Biochemist: This site on subunit D of tungsten formylmethanofuran dehydrogenase from Methanotrichaceae mixes exposed hydrophobic strands with a proline-containing loop and charges of both signs. How does a nanobody cover the greasy parts without paying too much to strip water from the rest?

The target is: MGEMEELLIVTYRGIFQEVEEALGIYSDSYREESALLFLDRGDALGRKIQADSPVLLETATGKVVVVAKVSEEPHPGIGFMPRSPWSAQLLPAEAGEGGLLQMKRFQARVGSAGEAVTTIEEIGERIRGP

The starting nanobody is: QVQLQESGGGLVQPGGSLRLSCAASGYIGSDDIMNWVRQAPGEGREWVSGIEVDTGDTYYADSVKGRFTIARDNVKNTLYLLMDSLKSDDTAVYYCARYSLGSGRRPVKIYWGQGTQVTVSS

Computed backbone of the complex, before any changes:
């Protein structure tokens, strides 16, 4: 798999993810509900991405590896991702100016990952910086 | 519930133009994306274009960029696809689709129209 094609990403607020957030963001269950990308079956097949496998998303701002899910209902051209520390890695840090619209929807390059799912600890290190 | 009805398909010569319409009845959410998706004979569904309801921002597949224009009339609640410079490989059934944010464990709810046939042939 050489080329990573762009895909429009829409973020959303997951009800079950919010429950797990209240129990702690370092838990496996929070990661399992948050570090996800839902793909249309055709979009996944075209990128040779298997369900439940690591998937890399990359924007001009950054990159993140999450778990691919293949949706039961077709939605070609658009992927869905819970709003979380994982999705935040793809967006500018000062997205407050008009950023609600930009944070909600953005284009990312999407392809299968050769790396493991990004950990919440890795994200914490990125935020704190050097 | 929301009903989507496409119209405006037909037979057209290469290089010609066509305007598709999609009348929506019922509520369309401000967070929704309205889309055109096409399916050529024997092939899977191919996303063509989308427009955000709240901002009017538009998106296009590379295969149609510069030739197709998506537009929405908020007053009439009607989605359009203006197709110019048509080629034989644009031949397909064109579907109007509303992608709406879902709840629970389904992040998206999708409402499909019945489709309208576009045939580009000399």
């Amino acid at each position: 798999m050489g080329e990573m094609e762009e895909l429009l990403i829409v973020t959303y607020r997951g009800i079950f993810q919010e429950v797990e957030e209240a129990l702690g963001i370092y838990s496996d269950s929070y990661r399992e509900e948050s570090a996800l990308l839902f793909l249309d079956r055709g979009d996944a097949l075209g990128r040779k991405i298997q369900a439940d496998s690591p998937v890399l998303l990359e924007t001009a701002t950054g990159k993140v590896v999450v778990v691919a899910k293949v949706s039961e209902e077709p939605h070609p051209g658009i992927g869905f991702m819970p709003r979380s520390p994982w999705s935040a890695q793809l967006l500018p840090a000062e997205a407050g100016e008009g950023g609600l619209l930009q944070m909600k929807r953005f284009q990312a390059r999407v392809g299968s990952a050769g790396e493991a799912v990004t950990t919440i600890e890795e994200i914490g290190e990125r935020i704190r910086g050097p | 519930q929301v009903q989507l009805q496409e119209s405006g398909g037909g037979l057209v010569q290469p290089g010609g133009s066509l305007r598709l319409s999609c009348a929506a009845s019922g509520y369309i959410g401000s967070d929704d994306i309205m889309n055109w998706v096409r399916q050529a004979p024997g092939e899977g569904r191919e996303w063509v274009s989308g427009i955000e309801v709240d901002t009017g921002d538009t998106y296009y597949a590379d295969s149609v960029k510069g030739r197709f224009t998506i537009a929405r009339d908020n007053v009439k609640n009607t989605l359009y696809l203006l197709m110019d410079s048509l080629k034989s490989d644009d031949t397909a059934v064109y579907y109007c689709a509303r992608y709406s944010l879902g709840s629970g464990r389904r992040p998206v709810k999708i409402y499909w129209g019945q489709g309208t046939q576009v045939t580009v042939s000399s």

Structural biologist: We can compare variants, each against the best so far, the baseline. All structures and binding effects here are computed, not measured. Numbering runs sequentially along each chain and follows no antibody scheme.

Biochemist: The first trial is E52D/V108A. Binder E52, in CDR2, forms a salt bridge with target R105, and V108, in CDR3, lies against target H75 and F80. What does shortening both do?

Structural biologist: The pair is predicted to be neutral, so the baseline stays. D52 keeps the bridge, although binder D31 and D54 lose theirs to that arginine, and A108 no longer reaches H75. Opposing effects could be cancelling.

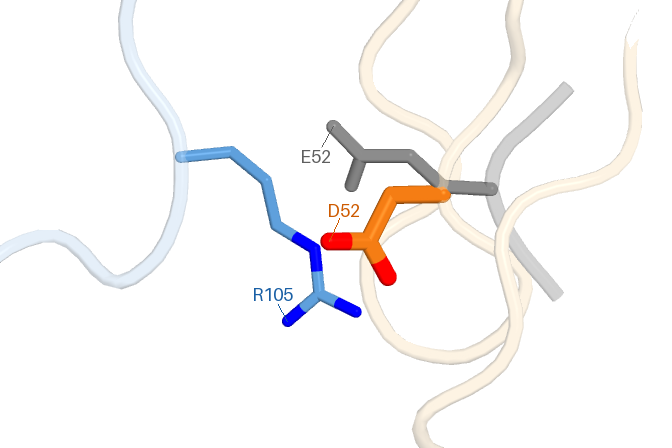
E52D beside target R105, with the old side chain gray, the new one orange and the target blue. In every panel, a dashed line is a polar contact in that particular model; a bond that most other predictions lack is treated as absent in the text.

Biochemist: What about E52A, which removes that glutamate's charge?

Structural biologist: Predicted binding is much stronger, and this becomes the baseline. Alanine still touches target R105. Binder D54 gains a salt bridge to target K104, while D31 loses its links to R105. Perhaps a small nonpolar group suits this spot because it avoids desolvating a carboxylate among other acids.

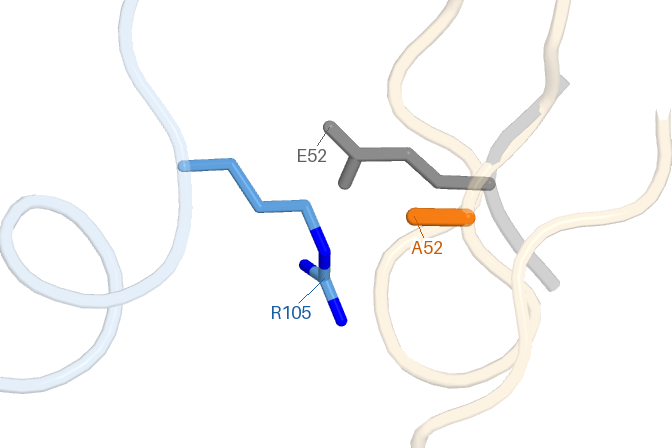
E52A beside target R105.

Biochemist: In CDR3, L101 rests on target V10 and F80. How does L101G fare?

Structural biologist: It is disfavored by the calculation. Glycine makes no lasting contact, which probably leaves that hydrophobic patch uncovered and may loosen the loop.

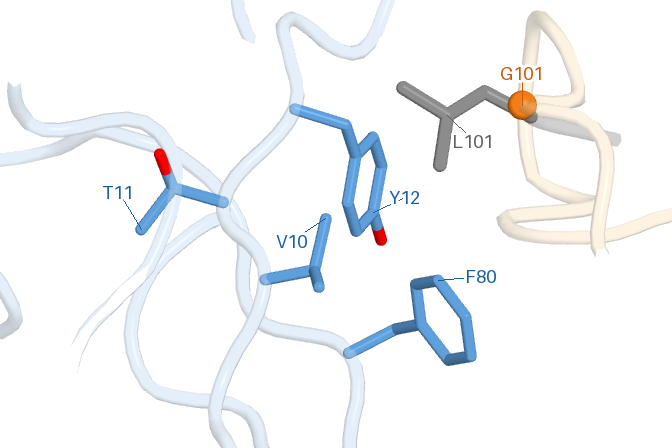
L101G with target V10, Y12 and F80.

Biochemist: Nearby, binder Y99 lies against target H75 and I78 and hydrogen-bonds to the backbone of P76. What happens with Y99W?

Structural biologist: It is predicted to be strongly deleterious. No reliable binding pose emerges, so I can only suggest that the indole is too bulky, or that it puts its hydrogen-bond donor in an unsuitable place.

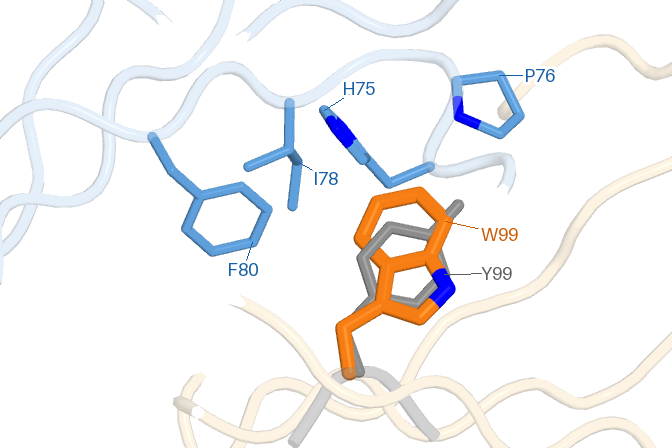
Y99W with target H75, P76, I78 and F80.

Biochemist: Y59, in CDR2, contacts target L8 and R105. And if Y59E puts an acid there?

Structural biologist: Predicted binding is much weaker. The glutamate still touches L8 and hydrogen-bonds to target Q107, but it loses R105 despite their opposite charges. The broad tyrosine ring seems to be a better partner for this leucine and arginine.

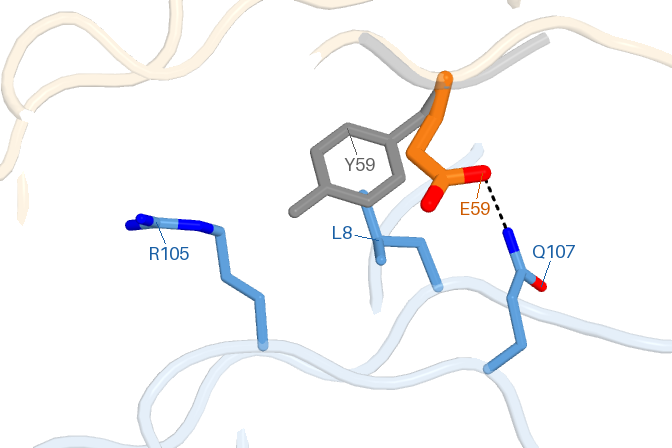
Y59E with target L8, R105 and Q107.

Biochemist: G29, in CDR1, has no persistent contact with the target. Does G29S matter?

Structural biologist: The calculation is essentially indifferent, and glycine stays. Serine finds no regular partner either, as expected for a position outside the interface.

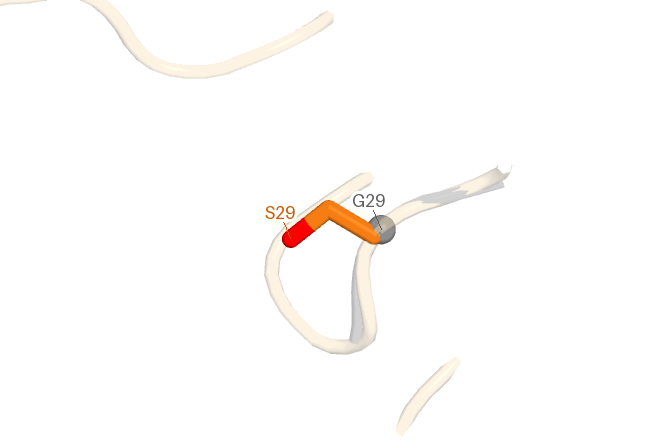
G29S, with no target residue close enough to draw.

Biochemist: Take I33V/A52S. I33, in CDR1, touches target I78, and binder A52 sits against target R105.

Structural biologist: That pair is strongly disfavored by the calculation. Serine hydrogen-bonds to the arginine, but V33 trades I78 for R105, and binder P107 comes away from target Y12 and F38. Lost hydrophobic packing may outweigh the new bond, though neither mutation can be blamed alone.

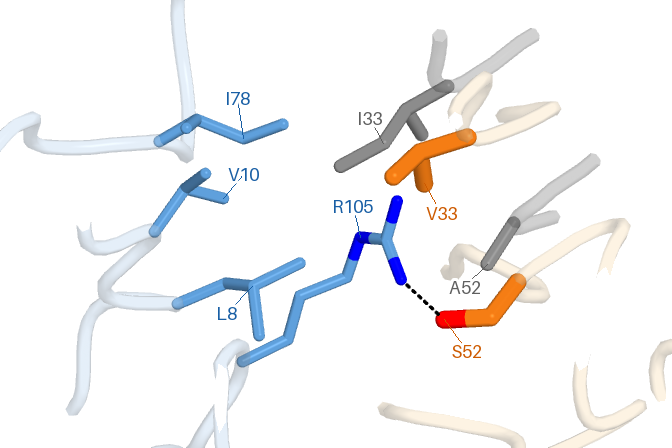
I33V/A52S with target L8, V10, I78 and R105.

Biochemist: Y99F removes only the hydroxyl that bonds to the backbone of target P76. What is the result?

Structural biologist: Much weaker predicted binding. Phenylalanine still lies against target H75 and I78, but the hydrogen bond is gone. Since the ring contacts survive, this points quite directly to the hydroxyl, which presumably satisfies a carbonyl that the binder shields from water.

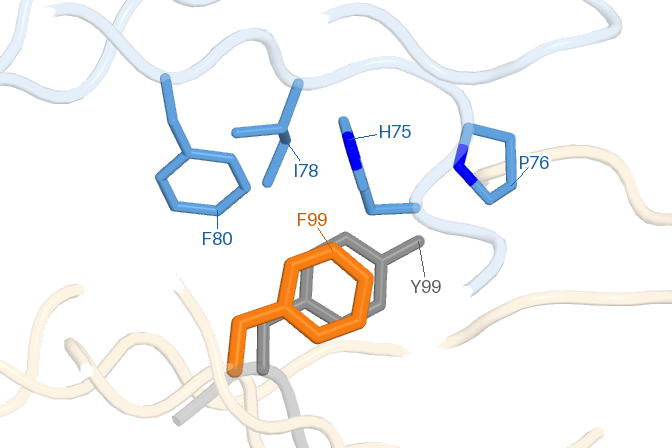
Y99F with target H75, P76, I78 and F80.

Biochemist: And Y99M, offering target H75 and I78 a flexible hydrophobic chain in place of the ring?

Structural biologist: That is also predicted to be strongly deleterious. The pose is too uncertain for me to describe contacts, but methionine has neither the flat face nor the hydroxyl, which is a plausible cause.

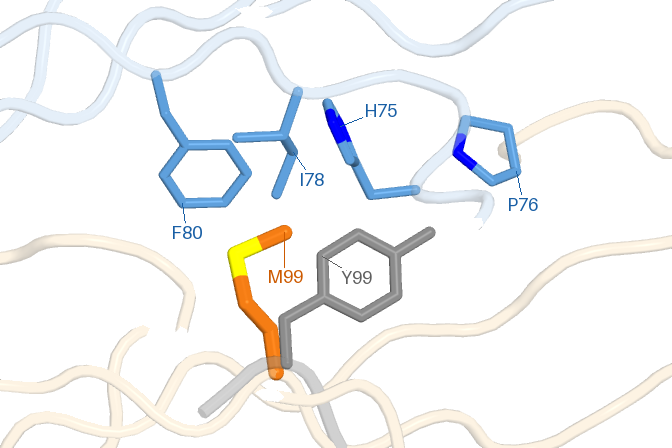
Y99M laid onto the baseline pose, with target H75, P76, I78 and F80.

Biochemist: Back at binder L101, over target V10 and F80, what does L101V do?

Structural biologist: It is favored by the calculation and joins E52A in the baseline. Valine touches the same residues, so the contacts alone don't explain the gain. Its branch near the backbone may steady the loop while still covering the patch, which glycine cannot do.

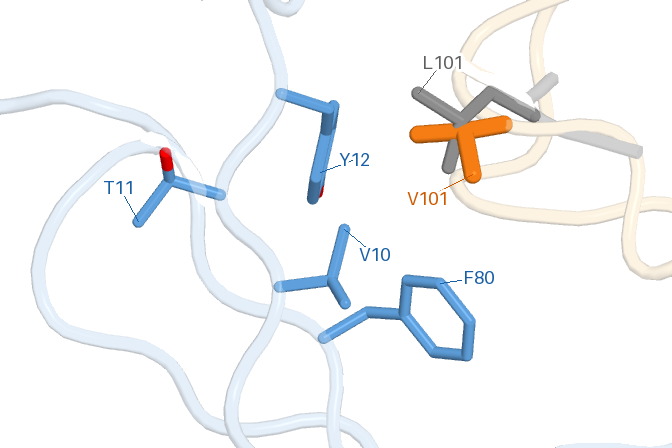
L101V with target V10, Y12 and F80.

Biochemist: In this baseline, Y99 reaches target F80 as well as H75, I78 and the P76 backbone. How about Y99N?

Structural biologist: Predicted binding is far weaker. Asparagine only grazes target P74, H75, I78 and F80. Its amide can donate a hydrogen bond, but the side chain appears too short to reach P76 or fill the space.

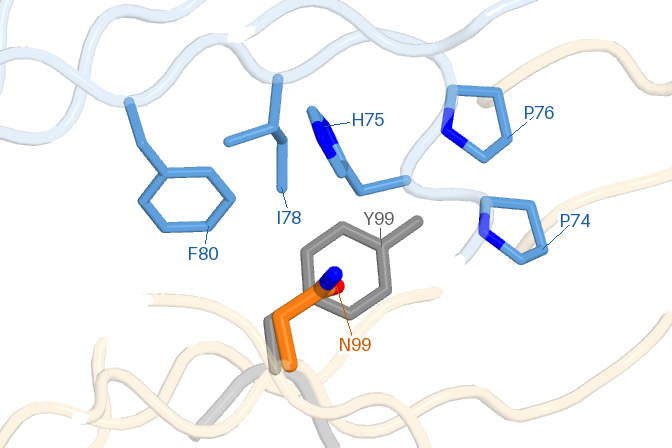
Y99N with target P74, H75, P76, I78 and F80.

Biochemist: Now I33V/T55P. Binder I33 here contacts target V10, I78 and R105, while T55, in CDR2, just brushes that arginine.

Structural biologist: The calculation strongly disfavors it. V33 keeps only I78, and proline remains marginal. Binder D54 loses its salt bridges to target K104 and R105, although D57 gains one to R105. Both pairs containing I33V do poorly, suggesting that isoleucine's extra carbon matters, but proline could also be distorting CDR2.

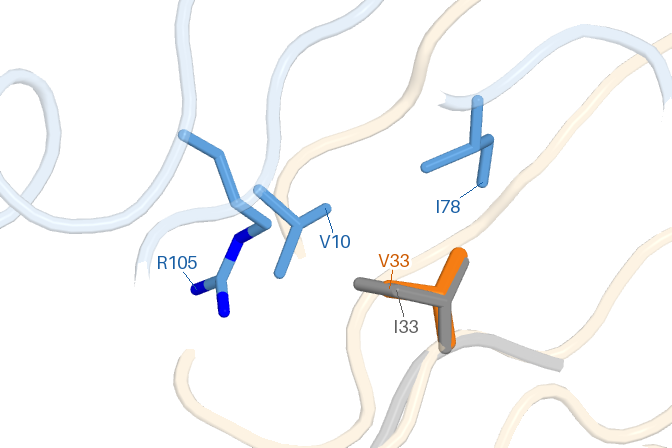
I33V with target V10, I78 and R105.

Biochemist: D31, in CDR1, pairs with target K104, and binder A52 touches target R105. What comes of D31Y/A52D?

Structural biologist: Together they are predicted to be highly deleterious. Y31 leans on K104 without the charge pairing, and D52 forms a salt bridge to R105 as binder D54 loses its own. An acid at 52 may simply compete with its neighbor, though losing the acid at 31 could matter as much.

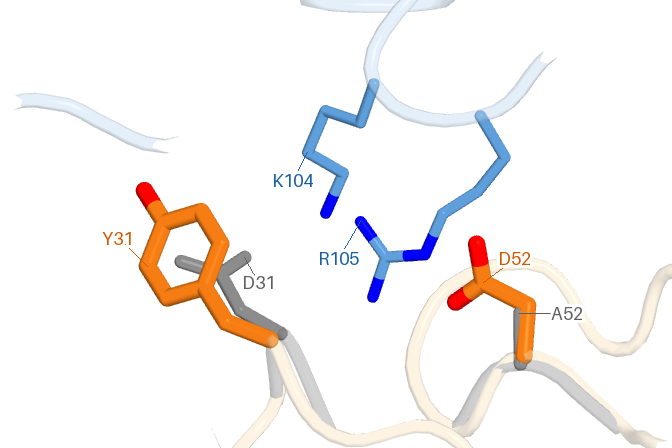
D31Y/A52D with target K104 and R105.

Biochemist: A52G/V108Y removes the methyl against target R105 and enlarges the residue on target H75 and F80. Where does that land?

Structural biologist: Predicted binding is about the same, so neither mutation is kept. Y108 adds contacts with target F38 and E73 and hydrogen-bonds to S71 and the E72 backbone. Meanwhile G52 hardly reaches R105, and binder V101 leaves F80. The gains and losses may offset each other.

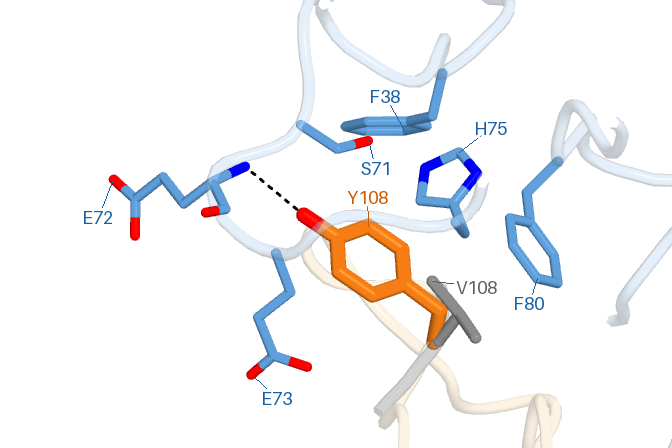
V108Y with target F38, S71, E72, E73, H75 and F80.

Biochemist: Consider S100A/I110T, both in CDR3. S100 has no stable target contact. I110 touches target H75 and uses its backbone to hydrogen-bond to E73.

Structural biologist: This pair is predicted to be beneficial, and both mutations enter the baseline. Threonine keeps those contacts and adds hydrogen bonds to target E73 and the P74 backbone. Elsewhere, binder S103 makes a backbone hydrogen bond with target I15, and the binder's own R105 pairs with target E33. A hydroxyl plausibly suits this polar loop edge, but A100, while still making no contact, might help by shaping CDR3.

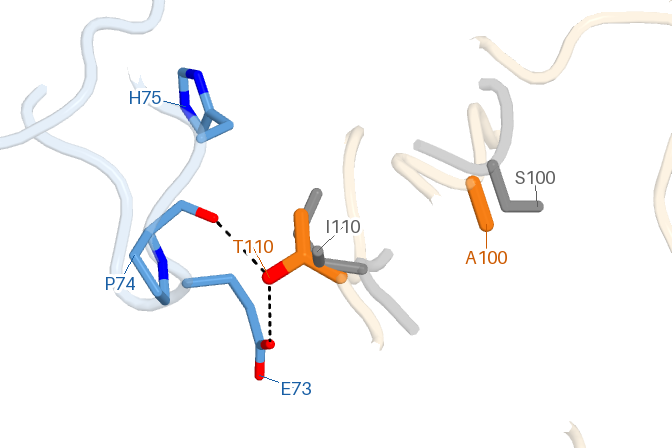
S100A/I110T with target E73, P74 and H75.

Biochemist: What of Y59L/T110K? It replaces the ring on target L8 and R105, and the threonine engaging target E73, P74 and H75.

Structural biologist: It is heavily disfavored by the calculation, and no dependable pose results. Leucine may cover less than the ring, and lysine may be too long to reproduce threonine's close bonds, but the two effects cannot be separated.

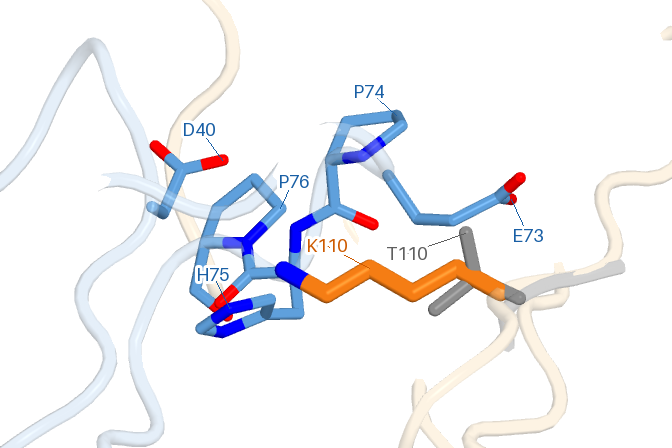
T110K laid onto the baseline pose, with target D40, E73, P74, H75 and P76.

Biochemist: And Y99Q/R106S? Binder Y99 contacts target H75, P76, I78 and F80, and R106, in CDR3, forms a salt bridge with target E72.

Structural biologist: Binding is predicted to be much weaker. Glutamine retains only H75, serine has no steady partner, and the binder's links to target I15 and E33 disappear. That fits the other replacements of Y99, though the lost E72 bridge may contribute.

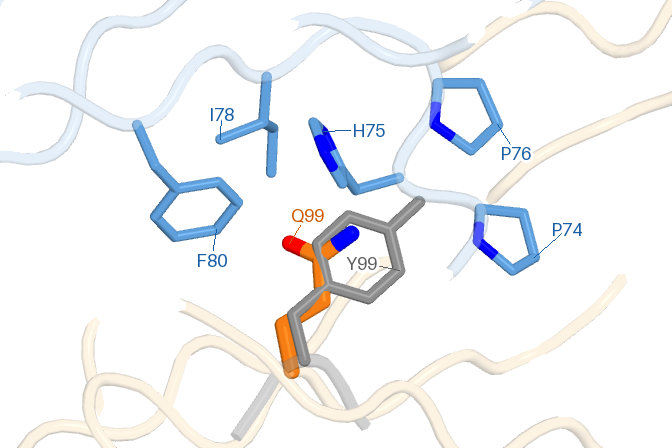
Y99Q with target P74, H75, P76, I78 and F80.

Biochemist: Which design ranks best overall?

Structural biologist: The one carrying E52A/S100A/L101V/I110T. Its predicted binding is much stronger than that of the start, and its interface is modelled with confidence.

Its sequence is: QVQLQESGGGLVQPGGSLRLSCAASGYIGSDDIMNWVRQAPGEGREWVSGIAVDTGDTYYADSVKGRFTIARDNVKNTLYLLMDSLKSDDTAVYYCARYAVGSGRRPVKTYWGQGTQVTVSS

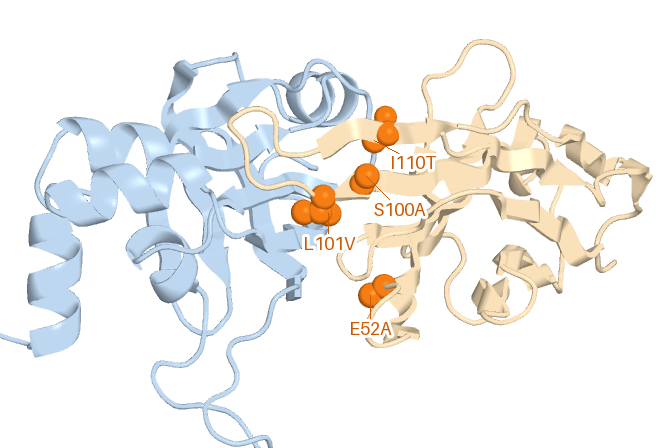
The final complex, with the target pale blue, the binder pale orange and side chains that differ from the start as orange spheres.

Biochemist: So what does this target want from a binder?

Structural biologist: Above all, the predictions favor tyrosine at binder position 99, with its ring on target H75, I78 and F80 and its hydroxyl at the P76 backbone. Around it they favor valine at 101 over target F80, and threonine at 110 along target E73 to H75, together with alanine at 100. Binder Y59 and probably I33 are worth keeping against the strands, while framework W47 and W112 cover the target's proline loop.

Beside target K104 and R105, they favor alanine at binder position 52, leaving the charge pairing to D31 and D54. They argue against acids at 52 or 59, glycine at 101 and every tested replacement of Y99. An added salt bridge or hydrogen bond does not by itself improve predicted binding here, so weigh it against the contacts it displaces.